Client: The target is an unannotated protein, or possibly one domain of it, from a freshwater metagenome. Its site mixes greasy methionines and phenylalanines with aspartates and amides. How can a minibinder cover the former while satisfying the latter?

The target sequence: MDPVLTYSMPPSMTANTGIDALAQAIAGIIAKCSTPIGDAIGYEAVRIMTPSLVAAFKDGNNKAARAGMASGSMMAGLTMNISDCTAEHSLGQAIGGLKHVPHGLTIGLVLVETLTREARVVPEKMERVADAMGVPQDGTKDGSRCVNAVRKILAELQFPVLSSLGFVEGDIDELAEIALNDFFITQAPTPWSKQEVIDAFMSALKLESRVA

The starting binder, 70 residues long: SDEEREKIKQMGLKIIEDKSDEIEKYIVELEKAIEKGDKKAAKKVKYIISRLEIKKDSGYNFLYFAFVPQ

Predicted complex (target, then binder):
Amino acid sequence: MDPVLTYSMPPSMTANTGIDALAQAIAGIIAKCSTPIGDAIGYEAVRIMTPSLVAAFKDGNNKAARAGMASGSMMAGLTMNISDCTAEHSLGQAIGGLKHVPHGLTIGLVLVETLTREARVVPEKMERVADAMGVPQDGTKDGSRCVNAVRKILAELQFPVLSSLGFVEGDIDELAEIALNDFFITQAPTPWSKQEVIDAFMSALKLESRVA
Amino acid sequence: SDEEREKIKQMGLKIIEDKSDEIEKYIVELEKAIEKGDKKAAKKVKYIISRLEIKKDSGYNFLYFAFVPQ
Repeated sequence: MDPVLTYSMPPSMTANTGIDALAQAIAGIIAKCSTPIGDAIGYEAVRIMTPSLVAAFKDGNNKAARAGMASGSMMAGLTMNISDCTAEHSLGQAIGGLKHVPHGLTIGLVLVETLTREARVVPEKMERVADAMGVPQDGTKDGSRCVNAVRKILAELQFPVLSSLGFVEGDIDELAEIALNDFFITQAPTPWSKQEVIDAFMSALKLESRVA
Repeated sequence: SDEEREKIKQMGLKIIEDKSDEIEKYIVELEKAIEKGDKKAAKKVKYIISRLEIKKDSGYNFLYFAFVPQ
């Protein structure tokens, strides 16, 4: 019997678990080994989860939102099975290797920063993810709509910031070494340099608060 | 429906159990590769374990949302 799953779920667990699922769908779409069938599943997962996650966070008894998250997270898992996770999971694993915290928390702490880099290299895919998220067109084509939507979701989920775990700038070299040696960063759409990993961790560390 | 939610719940439980068992098996293989000093084999087994962990996390994610408070 899984006792944590027999009761009403606390909001932080919903945020952590839901961000992990959302990240799986996005990562699978942008991964270098992405496929048309995996992408189709991933876009549908993103479409369902974007409104459902915030709704489930705000009201853990919202049956429609939880059903959407159950279906969407299952589809996200299928997308990720086809084409893997990418850099966000490697940076998250580096955090989890040094701090004993939930997996989904580690992913959310670096998701904006990794997607900001990925928008620079695969903006067309990131634009399609933003469309699936339901973000209105604004004339930009640089993938920033997706990054901004994820930033807004993390703010609405009241997600913490990386510095809340006690990391300091002196930790960044160790974090980067762990992340660069992880398998999943190799599945990113283009190779990550050491400096890019350092910059992503530094950016996450310098974030003081989440505002929409 | 309640029936669809129950199916998703059982799928998640099954995935978590199966992947946990597979991970335990490959941890033993990793230990063997490390004892032999076979860095290439150890890297391959670590990759397998990493993929299994992600599949296990996926099962946990949709299991978590499939549960409805009683």

Consultant: Each mutation tests that balance against the working design, the best so far. Structures and outcomes alike are modelled predictions, not measurements. Mutated positions are the binder's, mostly in its second helix; the residues they touch are the target's.

Client: D57 touches target H103 near the like-charged D20, and F65 lies against T14, T17, G18, M69 and A70. Is D57->T with F65->H bad news for binding?

Consultant: Yes, predicted binding falls. T57 hydrogen-bonds to Q24 and H65 to T17, but the ring leaves T14 and G18. Lost nonpolar packing may outweigh the new bonds.

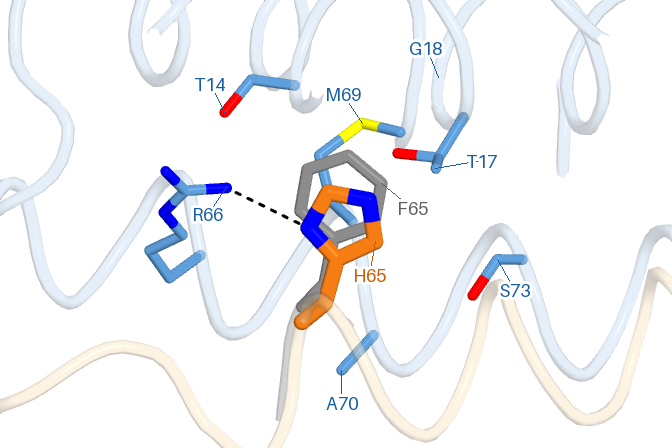
F65->H beside target T14, T17, G18, M69 and A70, with the old side chain gray, the new orange and target residues blue. These views use one predicted model apiece and draw its polar contacts as dashes; the text goes by what most predictions agree on, which may be fewer bonds.

Client: R51 forms a salt bridge with target D84, bonds to N81's backbone and touches F184. F67's backbone bonds to R66. Does R51->H with F67->H outperform the working design?

Consultant: No, it underperforms in the prediction. H67 reaches target L5, but H51 offers D84 only a hydrogen bond and loses N81. The missing charge pair is a plausible cost.

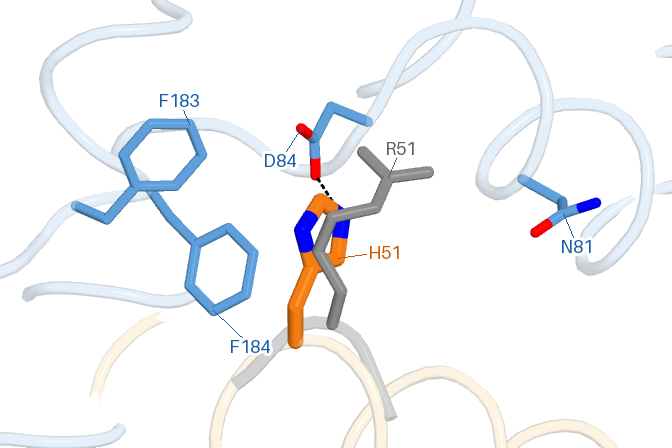
R51->H near target N81, D84, F183 and F184.

Client: S50 rests against target F184. Should I prioritize S50->V?

Consultant: No, predicted binding drops sharply. The variant has no reliable docked position, so contacts cannot explain why. Perhaps this spot suits a polar side chain better.

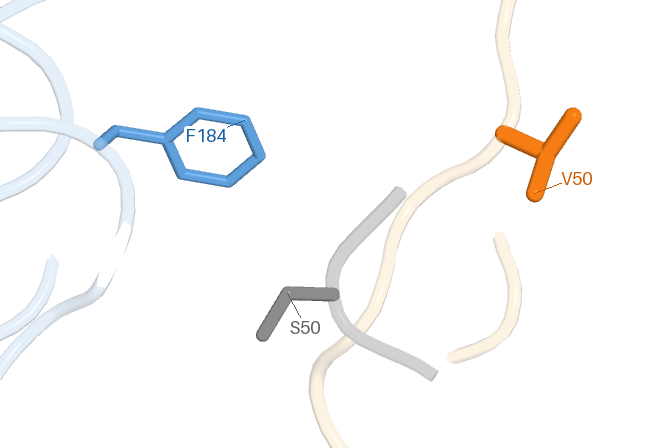
S50->V near target F184, overlaid on the earlier design's pose.

Client: D57 sits by target D20 and H103, and Y60 touches M13. What is the impact of D57->S with Y60->S?

Consultant: Predicted binding decreases greatly, and no convincing complex emerges. Stripping the aromatic cover from M13 could matter, but neither mutation is isolated.

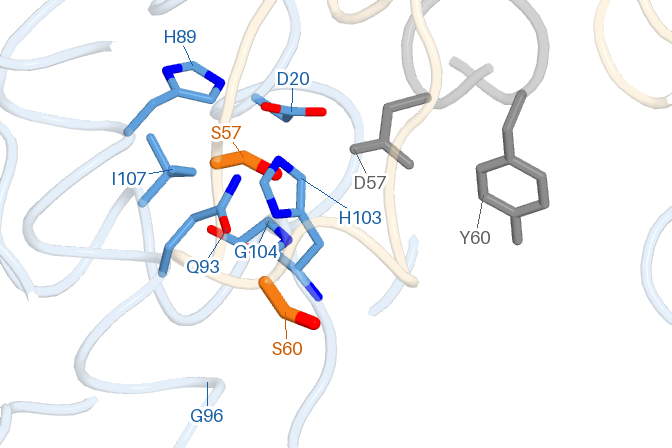
D57->S and Y60->S near target D20, H89 and H103, overlaid on the earlier pose.

Client: Is F65->M alone bad news, given that ring's contacts around target T14, G18 and A70?

Consultant: Yes, modelled binding weakens. Methionine keeps the other neighbours but misses G18. A flat ring probably fills the space over that glycine better than a flexible chain.

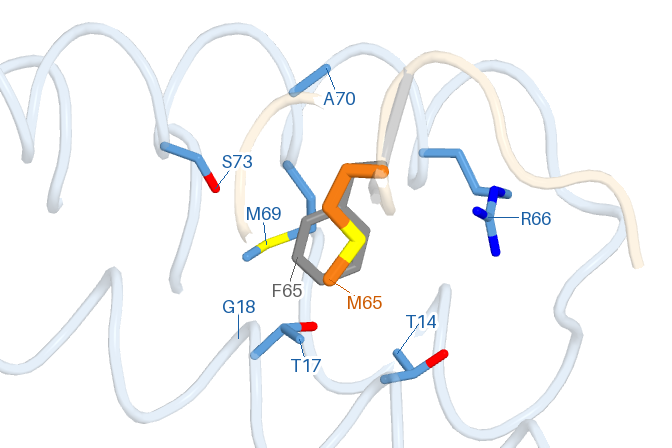
F65->M among target T14, T17, G18, M69 and A70.

Client: F62 covers target A70, S73 and M74. Is it correct that F62->I outperforms the working design?

Consultant: Correct, it is predicted to bind better and becomes the working design. I62 keeps S73 and M74 while releasing A70, and binder K55 now meets M80. The smaller hydrophobe may let the helix settle more comfortably.

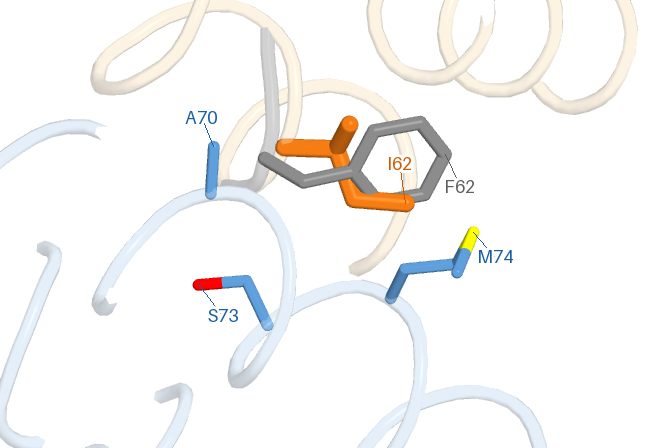
F62->I beside target A70, S73 and M74.

Client: R51 now pairs with target D84 and lies against F183 and F184, while P69 grazes G60 and R66. Should I prioritize R51->N with P69->W?

Consultant: No, expected binding falls steeply, with no trustworthy pose. Short, neutral asparagine cannot form the salt bridge, though the bulky tryptophan may also contribute.

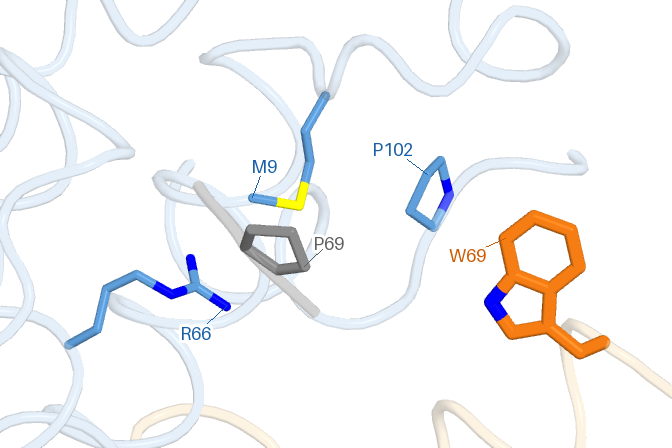
P69->W near target M9, R66 and P102, overlaid on the earlier pose.

Client: F65 still nestles between target T14, T17, G18, M69 and A70. How does F65->Y affect binding?

Consultant: Predicted strength decreases greatly. Tyrosine keeps those neighbours, adds M9, and hydrogen-bonds to T17 and the backbones of T14 and G18. The contacts alone don't explain the loss; burying a hydroxyl in a snug pocket may cost more than its bonds repay.

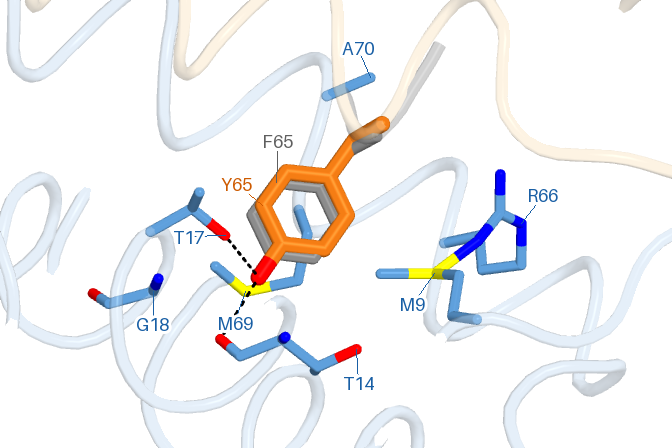
F65->Y among target M9, T14, T17, G18, M69 and A70.

Client: M11, in the first helix, touches target M74, and P69 only brushes G60 and R66. Is M11->F with P69->Q bad news?

Consultant: Neither good nor bad, by the prediction. F11 still meets M74 and Q69 has no lasting partner, suggesting both positions have some latitude. Neither mutation is kept.

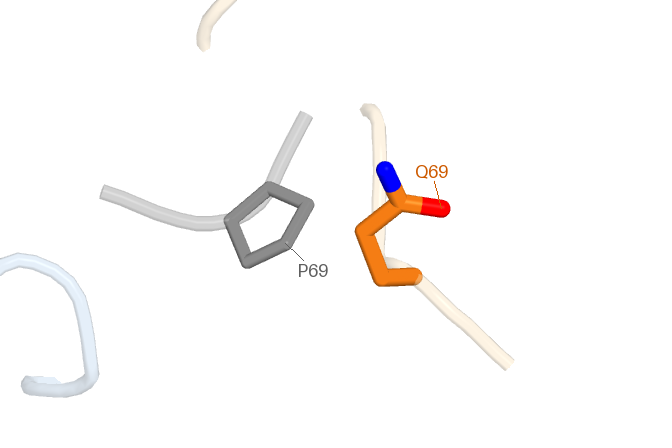
P69->Q with the old binder overlaid on the new pose and no target residue close enough to draw.

Client: S50 now skims target Q93, D182 and F184, and I54 lies against M80, H89 and F184. Does S50->H with I54->V outperform the working design?

Consultant: It does in the model, and both are carried forward. H50 hydrogen-bonds to Q93 and D182 and leans on F184. V54 keeps isoleucine's neighbours, and its backbone bonds to Q24. Histidine seems to reach partners serine could hardly use, though the pair shares the credit.

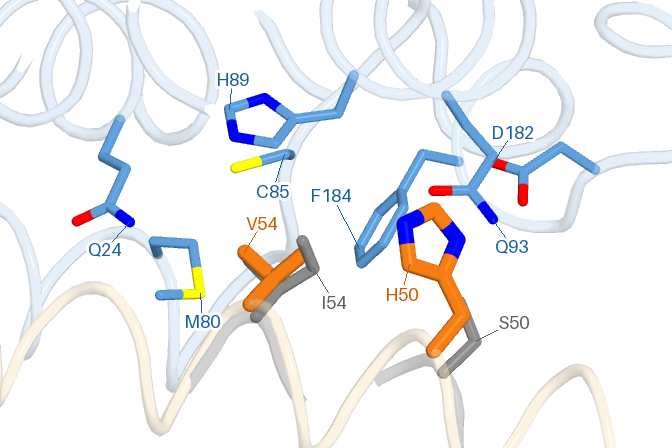
I54->V and S50->H near target Q24, M80, H89, Q93, D182 and F184.

Client: V54 holds those contacts, and D57 remains near target D20. Should I prioritize V54->F with D57->E?

Consultant: No, predicted binding falls a long way. F54 gains H103 but loses M80 and Q24, binder Y47 and H50 shed contacts, and E57 still faces a like charge. The large ring may wedge the helix away.

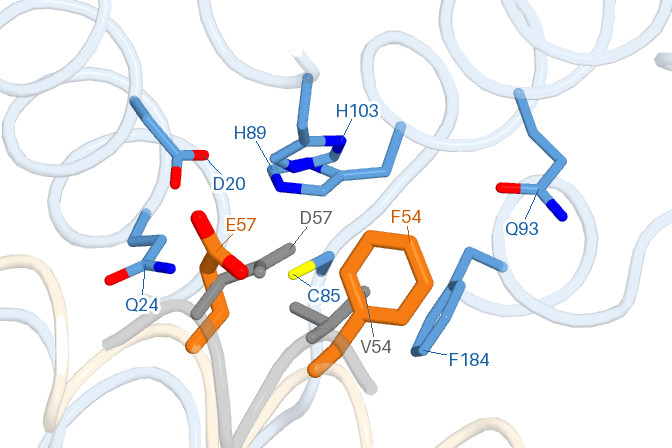
V54->F and D57->E near target D20, Q24, H89, H103 and F184.

Client: A41 has no persistent contact with the target. What does A41->K do?

Consultant: Predicted binding is essentially unaffected. Lysine finds no partner either, as fits a position outside the interface, so the working design stands.

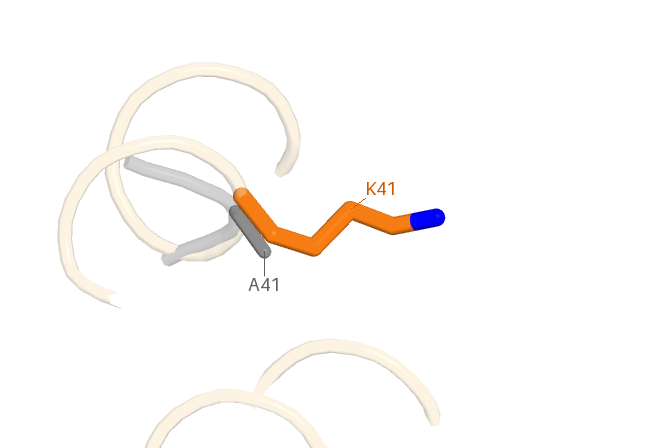
A41->K, with no target residue close enough to draw.

Client: Y47 lies along target N181, D182 and F183 and bonds to N181's backbone. Is Y47->M bad news?

Consultant: No, predicted binding is about level, and Y47 stays. M47 keeps D182 and F183 while binder K43 bonds to N181, possibly making up for the lost hydroxyl.

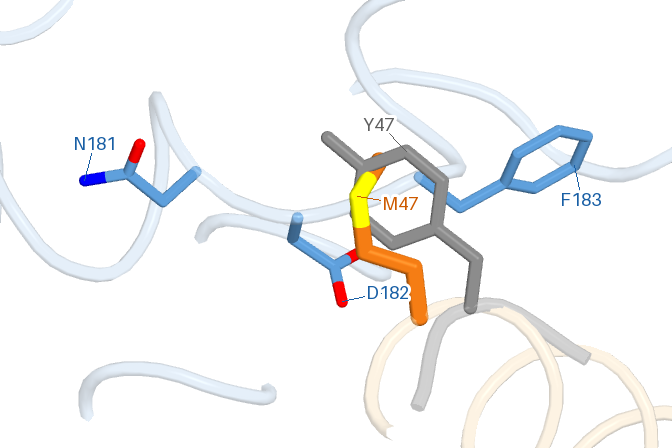
Y47->M beside target N181, D182 and F183.

Client: I8 touches target A70, and R51 still pairs with D84 beside F183 and F184. Does I8->T with R51->W outperform the working design?

Consultant: No, it is predicted to underperform. T8 scarcely reaches A70. W51 keeps both phenylalanines and hydrogen-bonds to D84, but carries no charge. Either loss could be responsible.

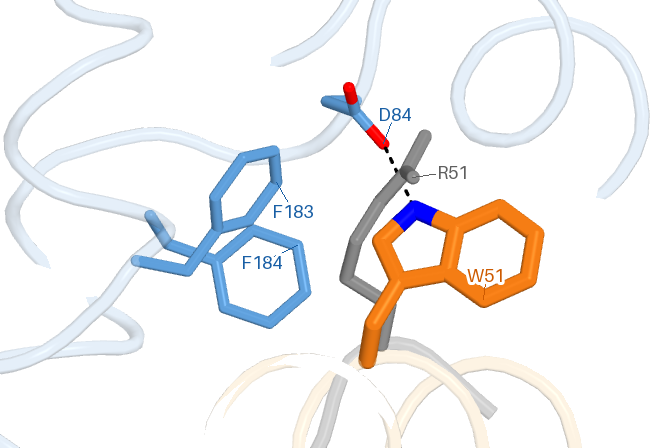
R51->W beside target D84, F183 and F184.

Client: Binder N61 bonds to target D20 and touches T17 and A21; A66 just grazes A70. Should I prioritize N61->T with A66->L?

Consultant: No, computed binding is much weaker. T61 gains S73 but gives up D20 and A21. L66 presses on A70, which binder I8 loses. A missing hydrogen bond and crowding are both plausible causes.

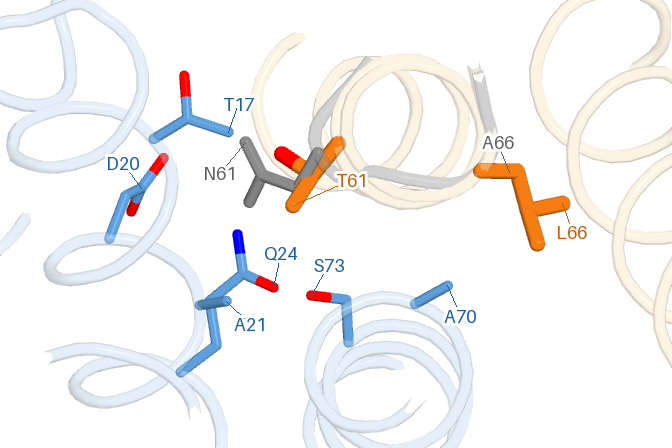
N61->T and A66->L near target T17, D20, A21, A70 and S73.

Client: With R51 at target D84, F183 and F184, and A66 just reaching A70, what is the impact of R51->L with A66->M?

Consultant: Predicted strength decreases sharply. L51 keeps the phenylalanines but offers D84 nothing, M66 meets A70, and binder H50 loses its bond to Q93. Greasy contact seems a poor substitute for the charge pair, although enlarging position 66 may hurt too.

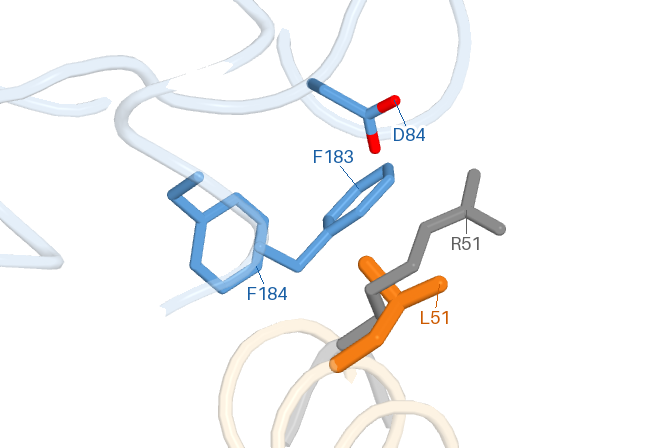
R51->L beside target D84, F183 and F184.

Client: H50 bonds to target Q93 and D182, and I62 touches S73 and M74. Is H50->W with I62->F bad news?

Consultant: Yes, predicted binding is far weaker. W50 bonds to D182 but no longer to Q93. F62 trades S73 for A70, and binder I8 and M11 lose their contacts. The added bulk probably shifts the binder, consistent with isoleucine's earlier advantage.

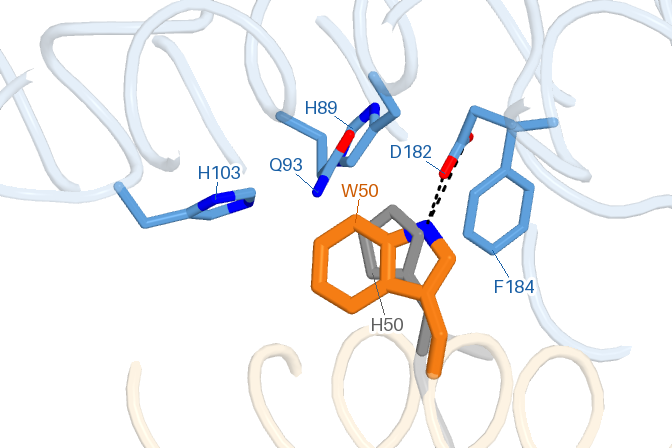
H50->W near target H89, Q93, H103, D182 and F184.

Client: N61 bonds to target D20. Y64 lies on M13, T14 and T17, hydrogen-bonding to T14 and, through its backbone, to R66. Does N61->Y with Y64->M outperform the working design?

Consultant: No, it underperforms in the model. Y61 keeps a bond to D20, while M64 gains M9 but loses T14 altogether, which may be the greater cost.

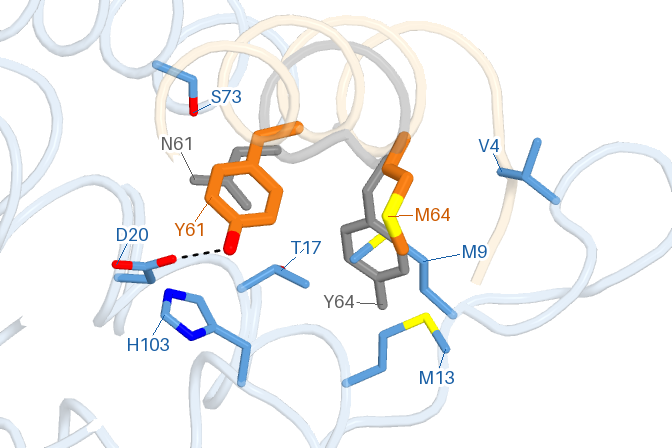
Y64->M and N61->Y near target M9, M13, T17, D20 and S73.

Client: Which design comes out best?

Consultant: The one carrying F62->I, S50->H and I54->V. It is predicted to bind far better than the start, with a confidently modelled interface.

Its sequence: SDEEREKIKQMGLKIIEDKSDEIEKYIVELEKAIEKGDKKAAKKVKYIIHRLEVKKDSGYNILYFAFVPQ

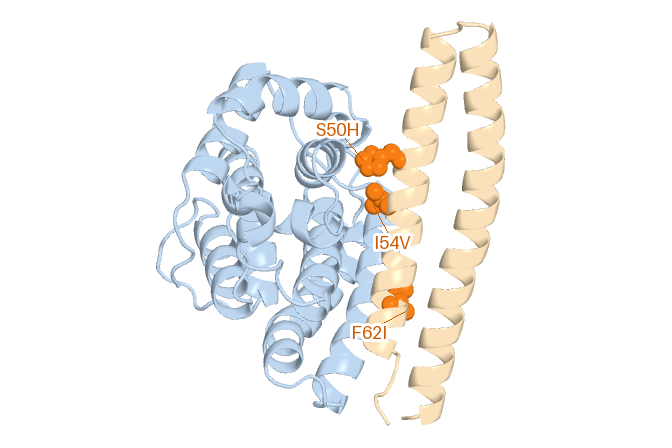
The final complex, target pale blue and binder pale orange, with side chains that differ from the start as orange spheres.

Client: So what does this target want from a binder?

Consultant: The predictions favor fitted hydrophobes flanked by polar partners. The clearest preferences are phenylalanine at 65, over target G18, and isoleucine at 62, against M74. Evidence from paired mutations supports histidine at 50 for Q93 and D182, a compact hydrophobe at 54 near M80, arginine at 51 for D84, asparagine at 61 for D20 and tyrosine at 64 for T14. Positions 11, 41 and 47 look more forgiving.

They argue against valine at 50, a polar or flexible side chain at 65, and probably against losing the charge at 51 or adding bulk at 54, 62 or 66. Extra hydrogen bonds do not guarantee stronger predicted binding, as tyrosine at 65 shows.